Researcher: The target is a phage tail assembly protein from Ralstonia pickettii. Its site is mostly helical, with hydrophobic side chains bordered by charged ones.

Target sequence: MAKILNLDKLSSNDERELNIGGNAYPVKPMSVEDFIETTLTAERLEGEKSIAKQIQATVKLIKRSVPTIDEQTLLQLSLEQLRAVTAFVRGEDPADIVEEREAGSGN

Starting minibinder: MKFLTEEEREKIERFVGKLLRQFENLISDSDDEEWKKRAKRRFKRGLEKVVRKVSDPGEMYFNLFMAYFEFILDYVIEALKQ

Predicted structure:
């Protein structure tokens, strides 16, 4: 008698979506391949001082998490927008991401 | 066995240490020693929060790296506003 493993019950249930310019881009659950690529990227960037190279490498990792987005769309974001994307793909609550950075200067 | 074996914990700690050294290297050109100390402290606390918050060891490295990059972007954005 066959035993059945249902992998669907083990999958992430955290469904997230980026909205840029009215287009929706789903965030994909982390795969083993994505884990491997993250560690290899960190190794490749060891000692790297170029911010441009850090951004380029990180955009490629973000695209692995959000595979339907074009890399160029990510590269056209402002730095603040790109920062928000990095917080979101790592699971930060959108409300926390867009909250007032400067909690009232008098409050 | 538990989710985080002693071996997995040690590997995560080494990765966190790598990210800390990378961040220190990137901000090392600043002459403001007090600012660098505060930036490193905030960064370390940010990574520690990720470690406490993420329960899946498989997602830990990705979330740590994204937090690292988020702090790099904060540094760049702040510098451009000077």
């Amino acid at each position: 008698m066959a035993k059945i493993l249902n992998l669907d019950k083990l999958s992430s249930n955290d469904e997230r979506e980026l909205n840029i310019g009215g287009n929706a881009y789903p965030v994909k659950p982390m795969s083993v391949e994505d884990f491997i690529e993250t560690t290899l990227t960190a190794e490749r960037l060891e000692g790297e001082k170029s911010i441009a190279k850090q951004i380029q490498a990180t955009v490629k990792l973000i695209k692995r998490s959000v595979p339907t987005i074009d890399e160029q769309t990510l590269l056209q974001l402002s730095l603040e927008q790109l920062r928000a994307v990095t917080a979101f793909v790592r699971g930060e609550d959108p409300a926390d991401i867009v909250e007032e950075r400067e909690a009232g200067s008098g409050n | 066995m538990k989710f985080l074996t002693e071996e997995e914990r040690e590997k995560i700690e080494r990765f966190v240490g790598k990210l800390l050294r990378q961040f220190e290297n990137l901000i090392s050109d600043s002459d403001d020693e007090e600012w660098k100390k505060r930036a490193k402290r905030r960064f370390k606390r940010g990574l520690e929060k990720v470690v406490r918050k993420v329960s899946d060891p498989g997602e830990m490295y990705f979330n740590l790296f994204m937090a690292y990059f988020e702090f790099i972007l904060d540094y760049v954005i702040e510098a451009l506003k000077q």

Modeller: All structures and binding outcomes here are computed, not measured. The binder's third helix lies along the site, while its first reaches the target's Lys49 loop.

Researcher: Is binding lost with F65L/F69L?

Modeller: No, predicted binding improves, making this the running best. On helix 3, Leu65 keeps target Thr38, Ala42 and Leu61, trading Leu45 and Thr58 for Thr41. Leu69 keeps only target Gln54 and Thr58. Leucines may fit more easily than rings, though neither mutation is isolated.

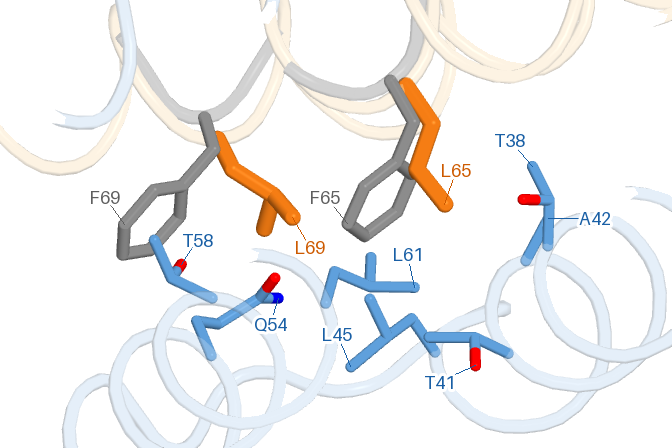
F65L/F69L near target Thr38, Gln54 and Leu61, with old side chains gray, new ones orange and target residues blue. Here and below, any dashes link polar atoms that lie close in one sampled model; the text follows the consensus of the predictions, so the two can differ.

Researcher: Should N25L/L26V be avoided?

Modeller: Yes, predicted binding drops sharply. On helix 1, Asn25 makes a backbone hydrogen bond with target Lys49, and Leu26 rests against target Lys49 and Ile51. The variant has no reliable placement, so its contacts are unknown.

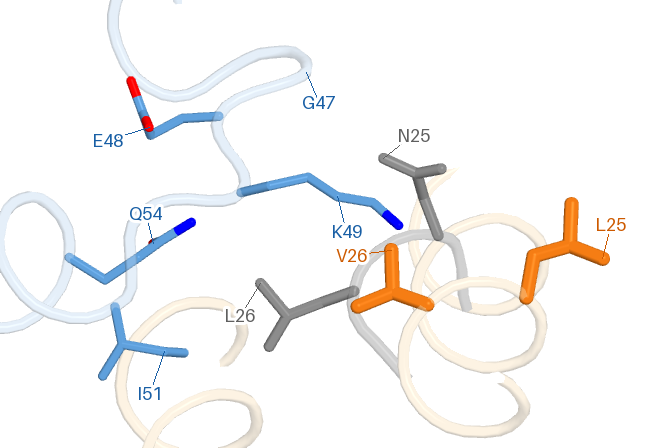
N25L/L26V overlaid on the earlier pose, beside target Lys49 and Ile51.

Researcher: Does L26V/K49R undermine what the running best does well?

Modeller: No, it is predicted to build on it, and both mutations carry forward. The shorter Val26 only grazes target Lys49 and Ile51, while binder Asn25 switches from hydrogen bonding to packing. The binder's own position 49, on helix 2, goes from no steady contact to brushing target Glu100. These light contacts don't explain the gain.

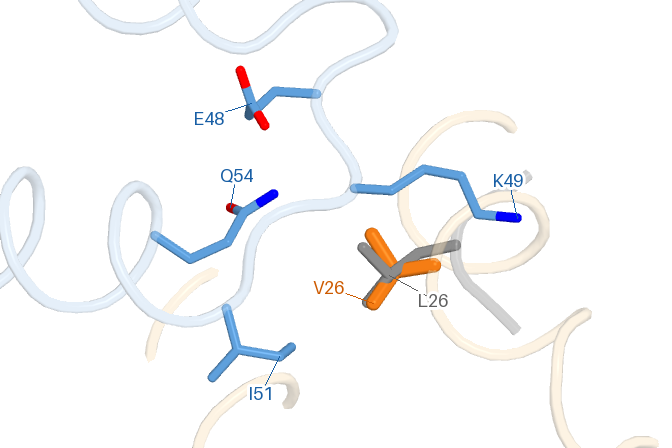
L26V beside target Glu48, Lys49, Ile51 and Gln54.

Researcher: Is binding lost with R42K/G58P?

Modeller: Yes, modelled binding declines steeply, with no dependable pose. Beforehand, binder Arg42 only skims target Gly104, and binder Gly58 skims Met30 and Phe35. A rigid proline might disturb the start of helix 3.

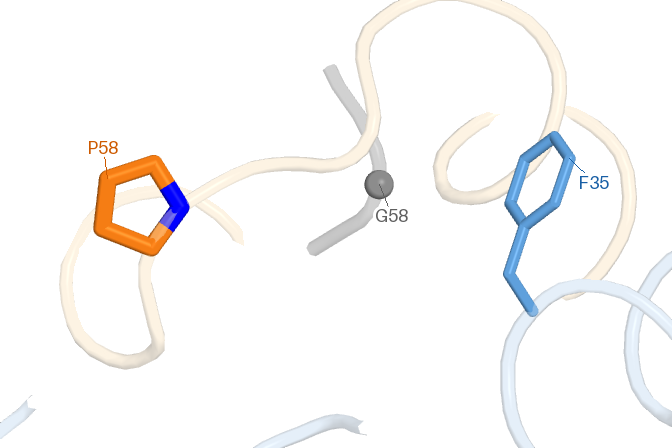
G58P overlaid on the earlier pose, near target Phe35.

Researcher: Should G58P/F71S be avoided?

Modeller: Yes, expected binding drops heavily and placement is uncertain. Proline is again a suspect, but binder Phe71, which lacks steady target contact, may support the fold in a way serine cannot.

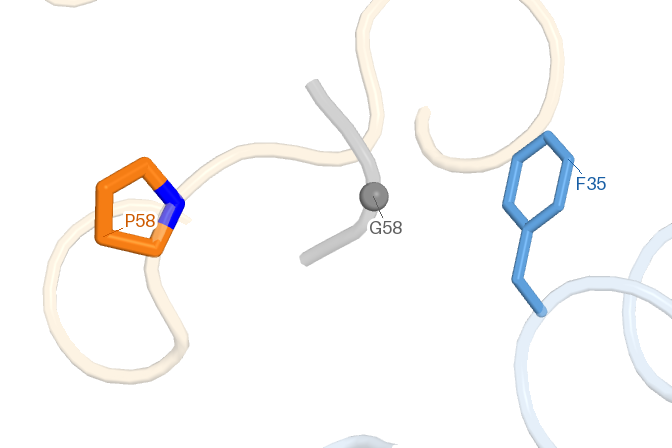
G58P and target Phe35, using the earlier pose.

Researcher: Does E70K/L73I undermine the running best?

Modeller: Yes, severely, in the prediction. Binder Glu70 forms salt bridges with target Arg83 and Arg90; lysine loses both and brings positive charge near Arg90. Binder Asn63 also loses its hydrogen bond there, and Ile73 trades target Ile55 for Leu79. Repulsion is a plausible cause, though Ile73 may contribute.

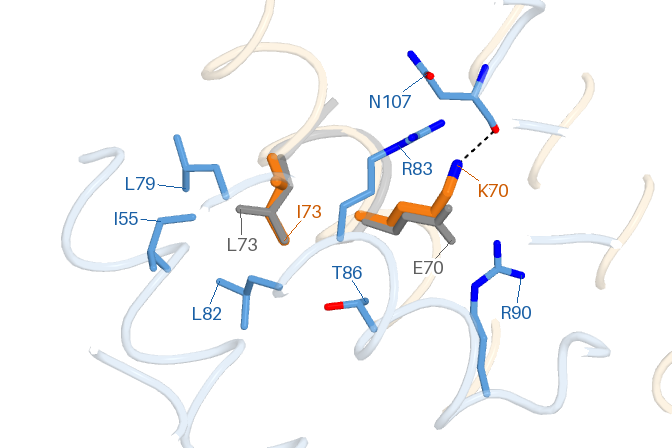
E70K/L73I among target Ile55, Leu79, Arg83 and Arg90.

Researcher: Is binding lost with N25L/R42K?

Modeller: Yes, predicted binding falls greatly, leaving no trustworthy pose. Binder Asn25 packs against target Lys49, whereas Arg42, on helix 2, is peripheral. Both mutations appear in earlier losses, so blame is unclear.

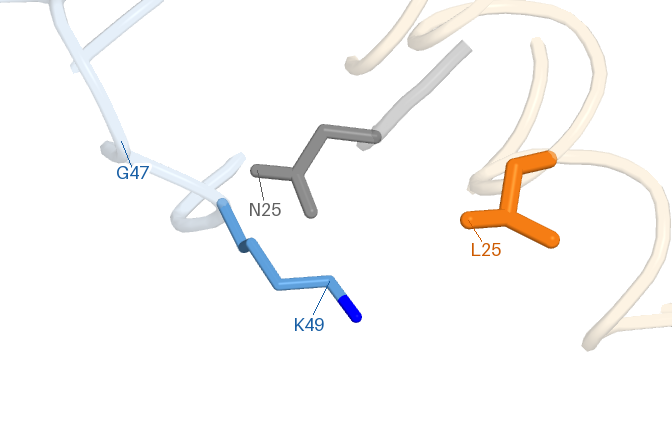
N25L overlaid on the earlier pose, near target Gly47 and Lys49.

Researcher: Should V26A/Y61W be avoided?

Modeller: Yes, computed binding drops steeply, without a settled placement. Alanine trims an already light contact, and tryptophan may be too bulky where binder Tyr61 meets target Phe35.

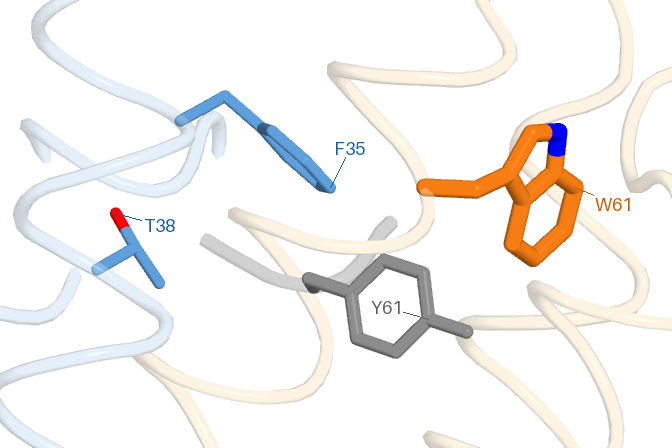
Y61W overlaid on the earlier pose, by target Phe35 and Thr38.

Researcher: Does N25L/E70D undermine the running best?

Modeller: Yes, the prediction is far worse and its pose unreliable. Asp70 keeps the charge but may be too short to bridge target Arg83 and Arg90. N25L could equally be responsible.

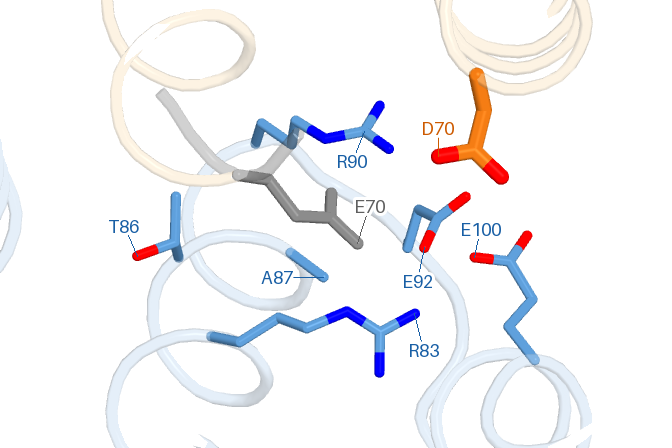
E70D overlaid on the earlier pose, with target Arg83 and Arg90.

Researcher: Is binding lost with Q22Y/D74S?

Modeller: No, it's roughly preserved in the prediction, though neither mutation carries forward. Binder Gln22 hydrogen bonds to the backbone of target Leu45, Gly47 and Glu48. Tyrosine instead bonds to Ala42's backbone and lies against Leu45 and Glu46. Binder Ser74 gives up a salt bridge with target Arg83. The changes may offset each other, or each matter little.

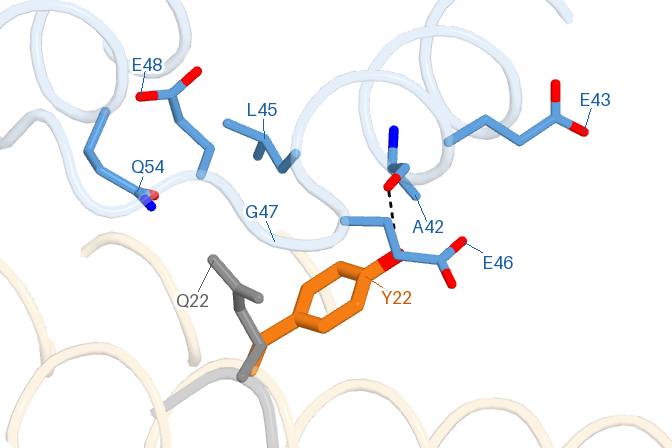
Q22Y beside target Ala42, Leu45, Glu46 and Gly47.

Researcher: Should L73I/K81F be avoided?

Modeller: Yes, predicted binding plunges, and no clear pose emerges. Binder Leu73 nestles against target Ile55, Leu82 and Arg83, where isoleucine's branching may fit poorly. Phenylalanine also cannot replace binder Lys81's salt bridge with target Glu80.

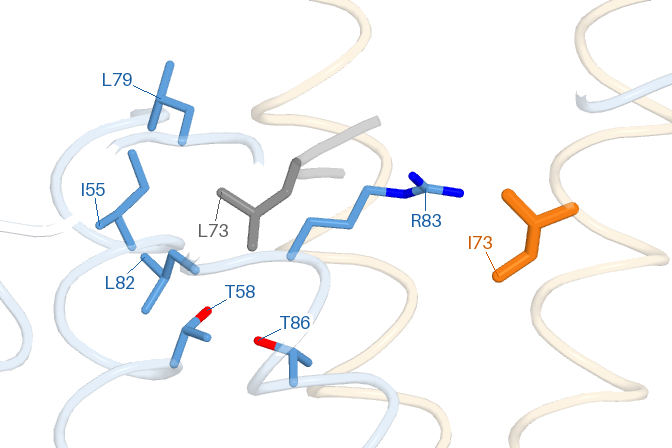
L73I overlaid on the earlier pose, among target Ile55, Leu82 and Arg83.

Researcher: Does I72V/D74E undermine the running best?

Modeller: No, it is predicted to keep pace, without replacing it. Binder Val72 still meets target Gln54. Glu74 touches target Arg83 but loses the salt bridge and sits near the like-charged Glu100. Binder Lys81's bridge also goes, suggesting both are dispensable.

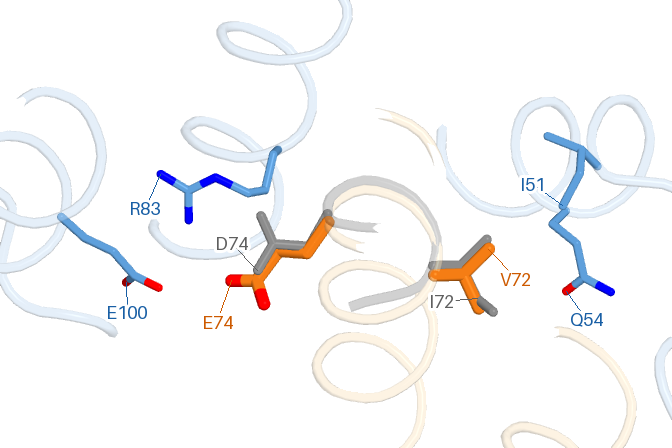
I72V/D74E with target Gln54, Arg83 and Glu100.

Researcher: Is binding lost with Q22T/A67Q?

Modeller: Yes, modelled binding declines sharply and the pose shifts. Binder Thr22 has no steady contact, perhaps lacking the reach of glutamine or tyrosine. Binder Ala67 sits against target Arg90, whereas the larger glutamine only grazes Arg90 and Glu43. Hydrogen bonds from binder Ser28 and Asn63 disappear too.

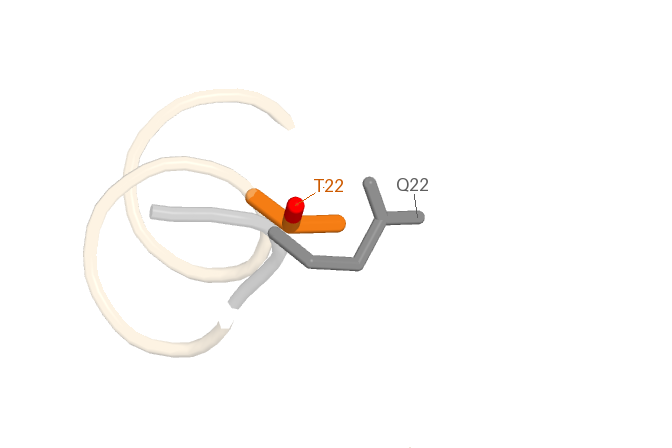
Q22T with the old binder overlaid on the new pose, and no target residue near enough to draw.

Researcher: Should E59D/F62W be avoided?

Modeller: Yes, expected binding drops greatly, with no credible placement. Binder Glu59 hardly reaches target Met30, but Phe62 fits against target Met30, Leu61 and Val89. Tryptophan may overfill that hydrophobic patch.

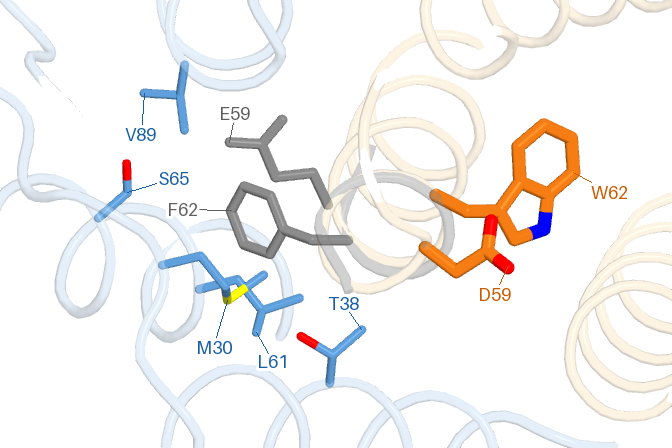
E59D/F62W overlaid on the earlier pose, near target Met30, Leu61 and Val89.

Researcher: Does Y61D/F62V undermine the running best?

Modeller: Yes, predicted binding is far weaker and the pose unresolved. Removing both rings from helix 3 probably leaves target Phe35 and the neighbouring hydrophobic patch poorly covered.

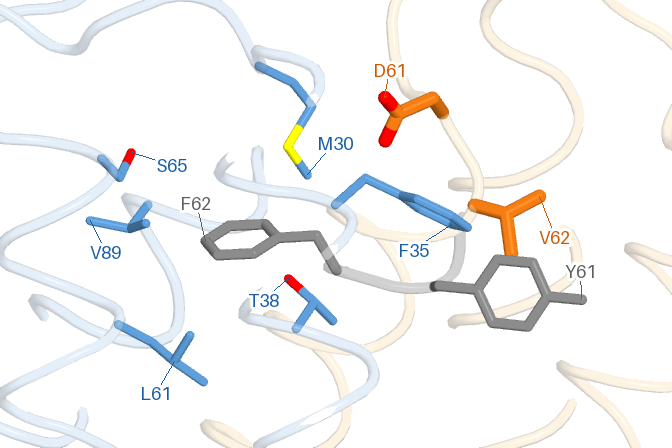
Y61D/F62V overlaid on the earlier pose, near target Met30, Phe35 and Val89.

Researcher: Is binding lost with K18H/F62Q?

Modeller: Yes, computed binding declines. On helix 1, His18 still touches target Glu46 but loses lysine's salt bridge. Polar Gln62 keeps target Met30 while losing Leu61 and Val89, and binder Met66 leaves target Thr86. Either mutation could account for the decline.

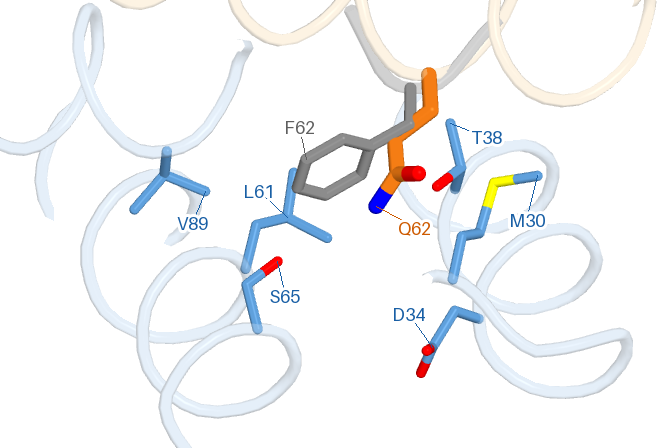
F62Q beside target Met30, Leu61 and Val89.

Researcher: Should R9K/N25L be avoided?

Modeller: Yes, predicted binding drops steeply, with no reliable pose. R9K is a mild change at a position without steady target contact. Every design containing N25L fares badly, suggesting that polar asparagine better suits the target's Lys49 loop, although N25L never appears alone.

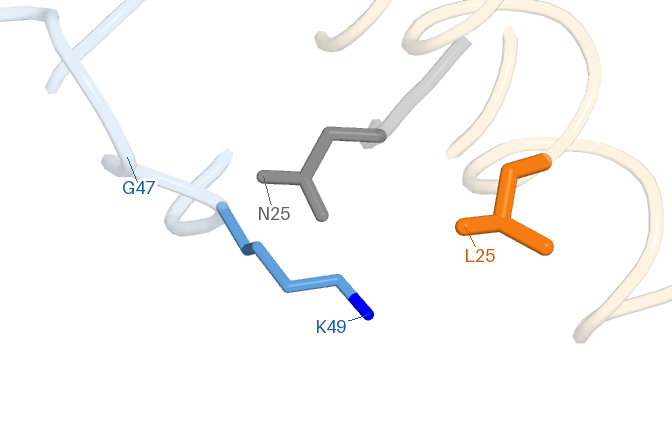
N25L with target Gly47 and Lys49, using the earlier pose.

Researcher: Which design is best overall?

Modeller: The one carrying L26V/K49R/F65L/F69L, predicted to bind far better than the start, with a confidently modelled interface.

Its sequence: MKFLTEEEREKIERFVGKLLRQFENVISDSDDEEWKKRAKRRFKRGLERVVRKVSDPGEMYFNLLMAYLEFILDYVIEALKQ

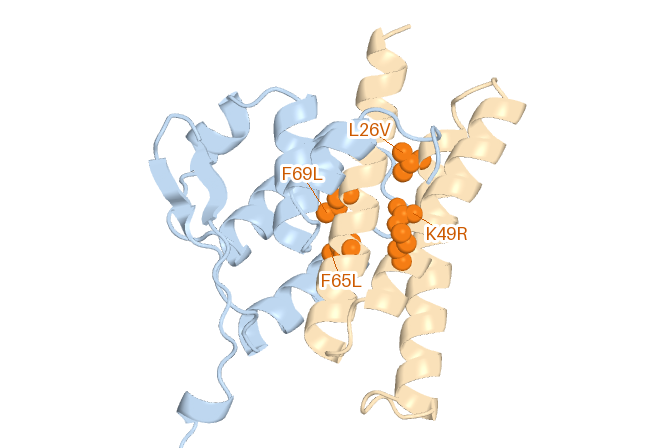
The whole final complex, with the target pale blue, the binder pale orange and the L26V/K49R/F65L/F69L side chains as orange spheres.

Researcher: What does this target want from a binder?

Modeller: The predictions favor a hydrophobic face on helix 3: aromatic Tyr61 and Phe62 against target Phe35, Met30 and Val89, followed by Met66 and leucines at 65, 69 and 73. Alongside, they favor acidic Glu70 between target Arg83 and Arg90, with small Ala67 nearby. On helix 1, they favor Lys18 opposite target Glu46, a long hydrogen-bonding side chain at 22, and polar Asn25, Ser28 and Asp29 around target Lys49. Binder Val26 and Arg49 are favored as a pair, while 72 and 74 tolerate some change.

They disfavor designs with leucine at 25, proline at 58, positive charge at 70, isoleucine at 73, or replacements for the rings at 61 and 62. Because the mutations come in pairs, each of these individual preferences is an inference.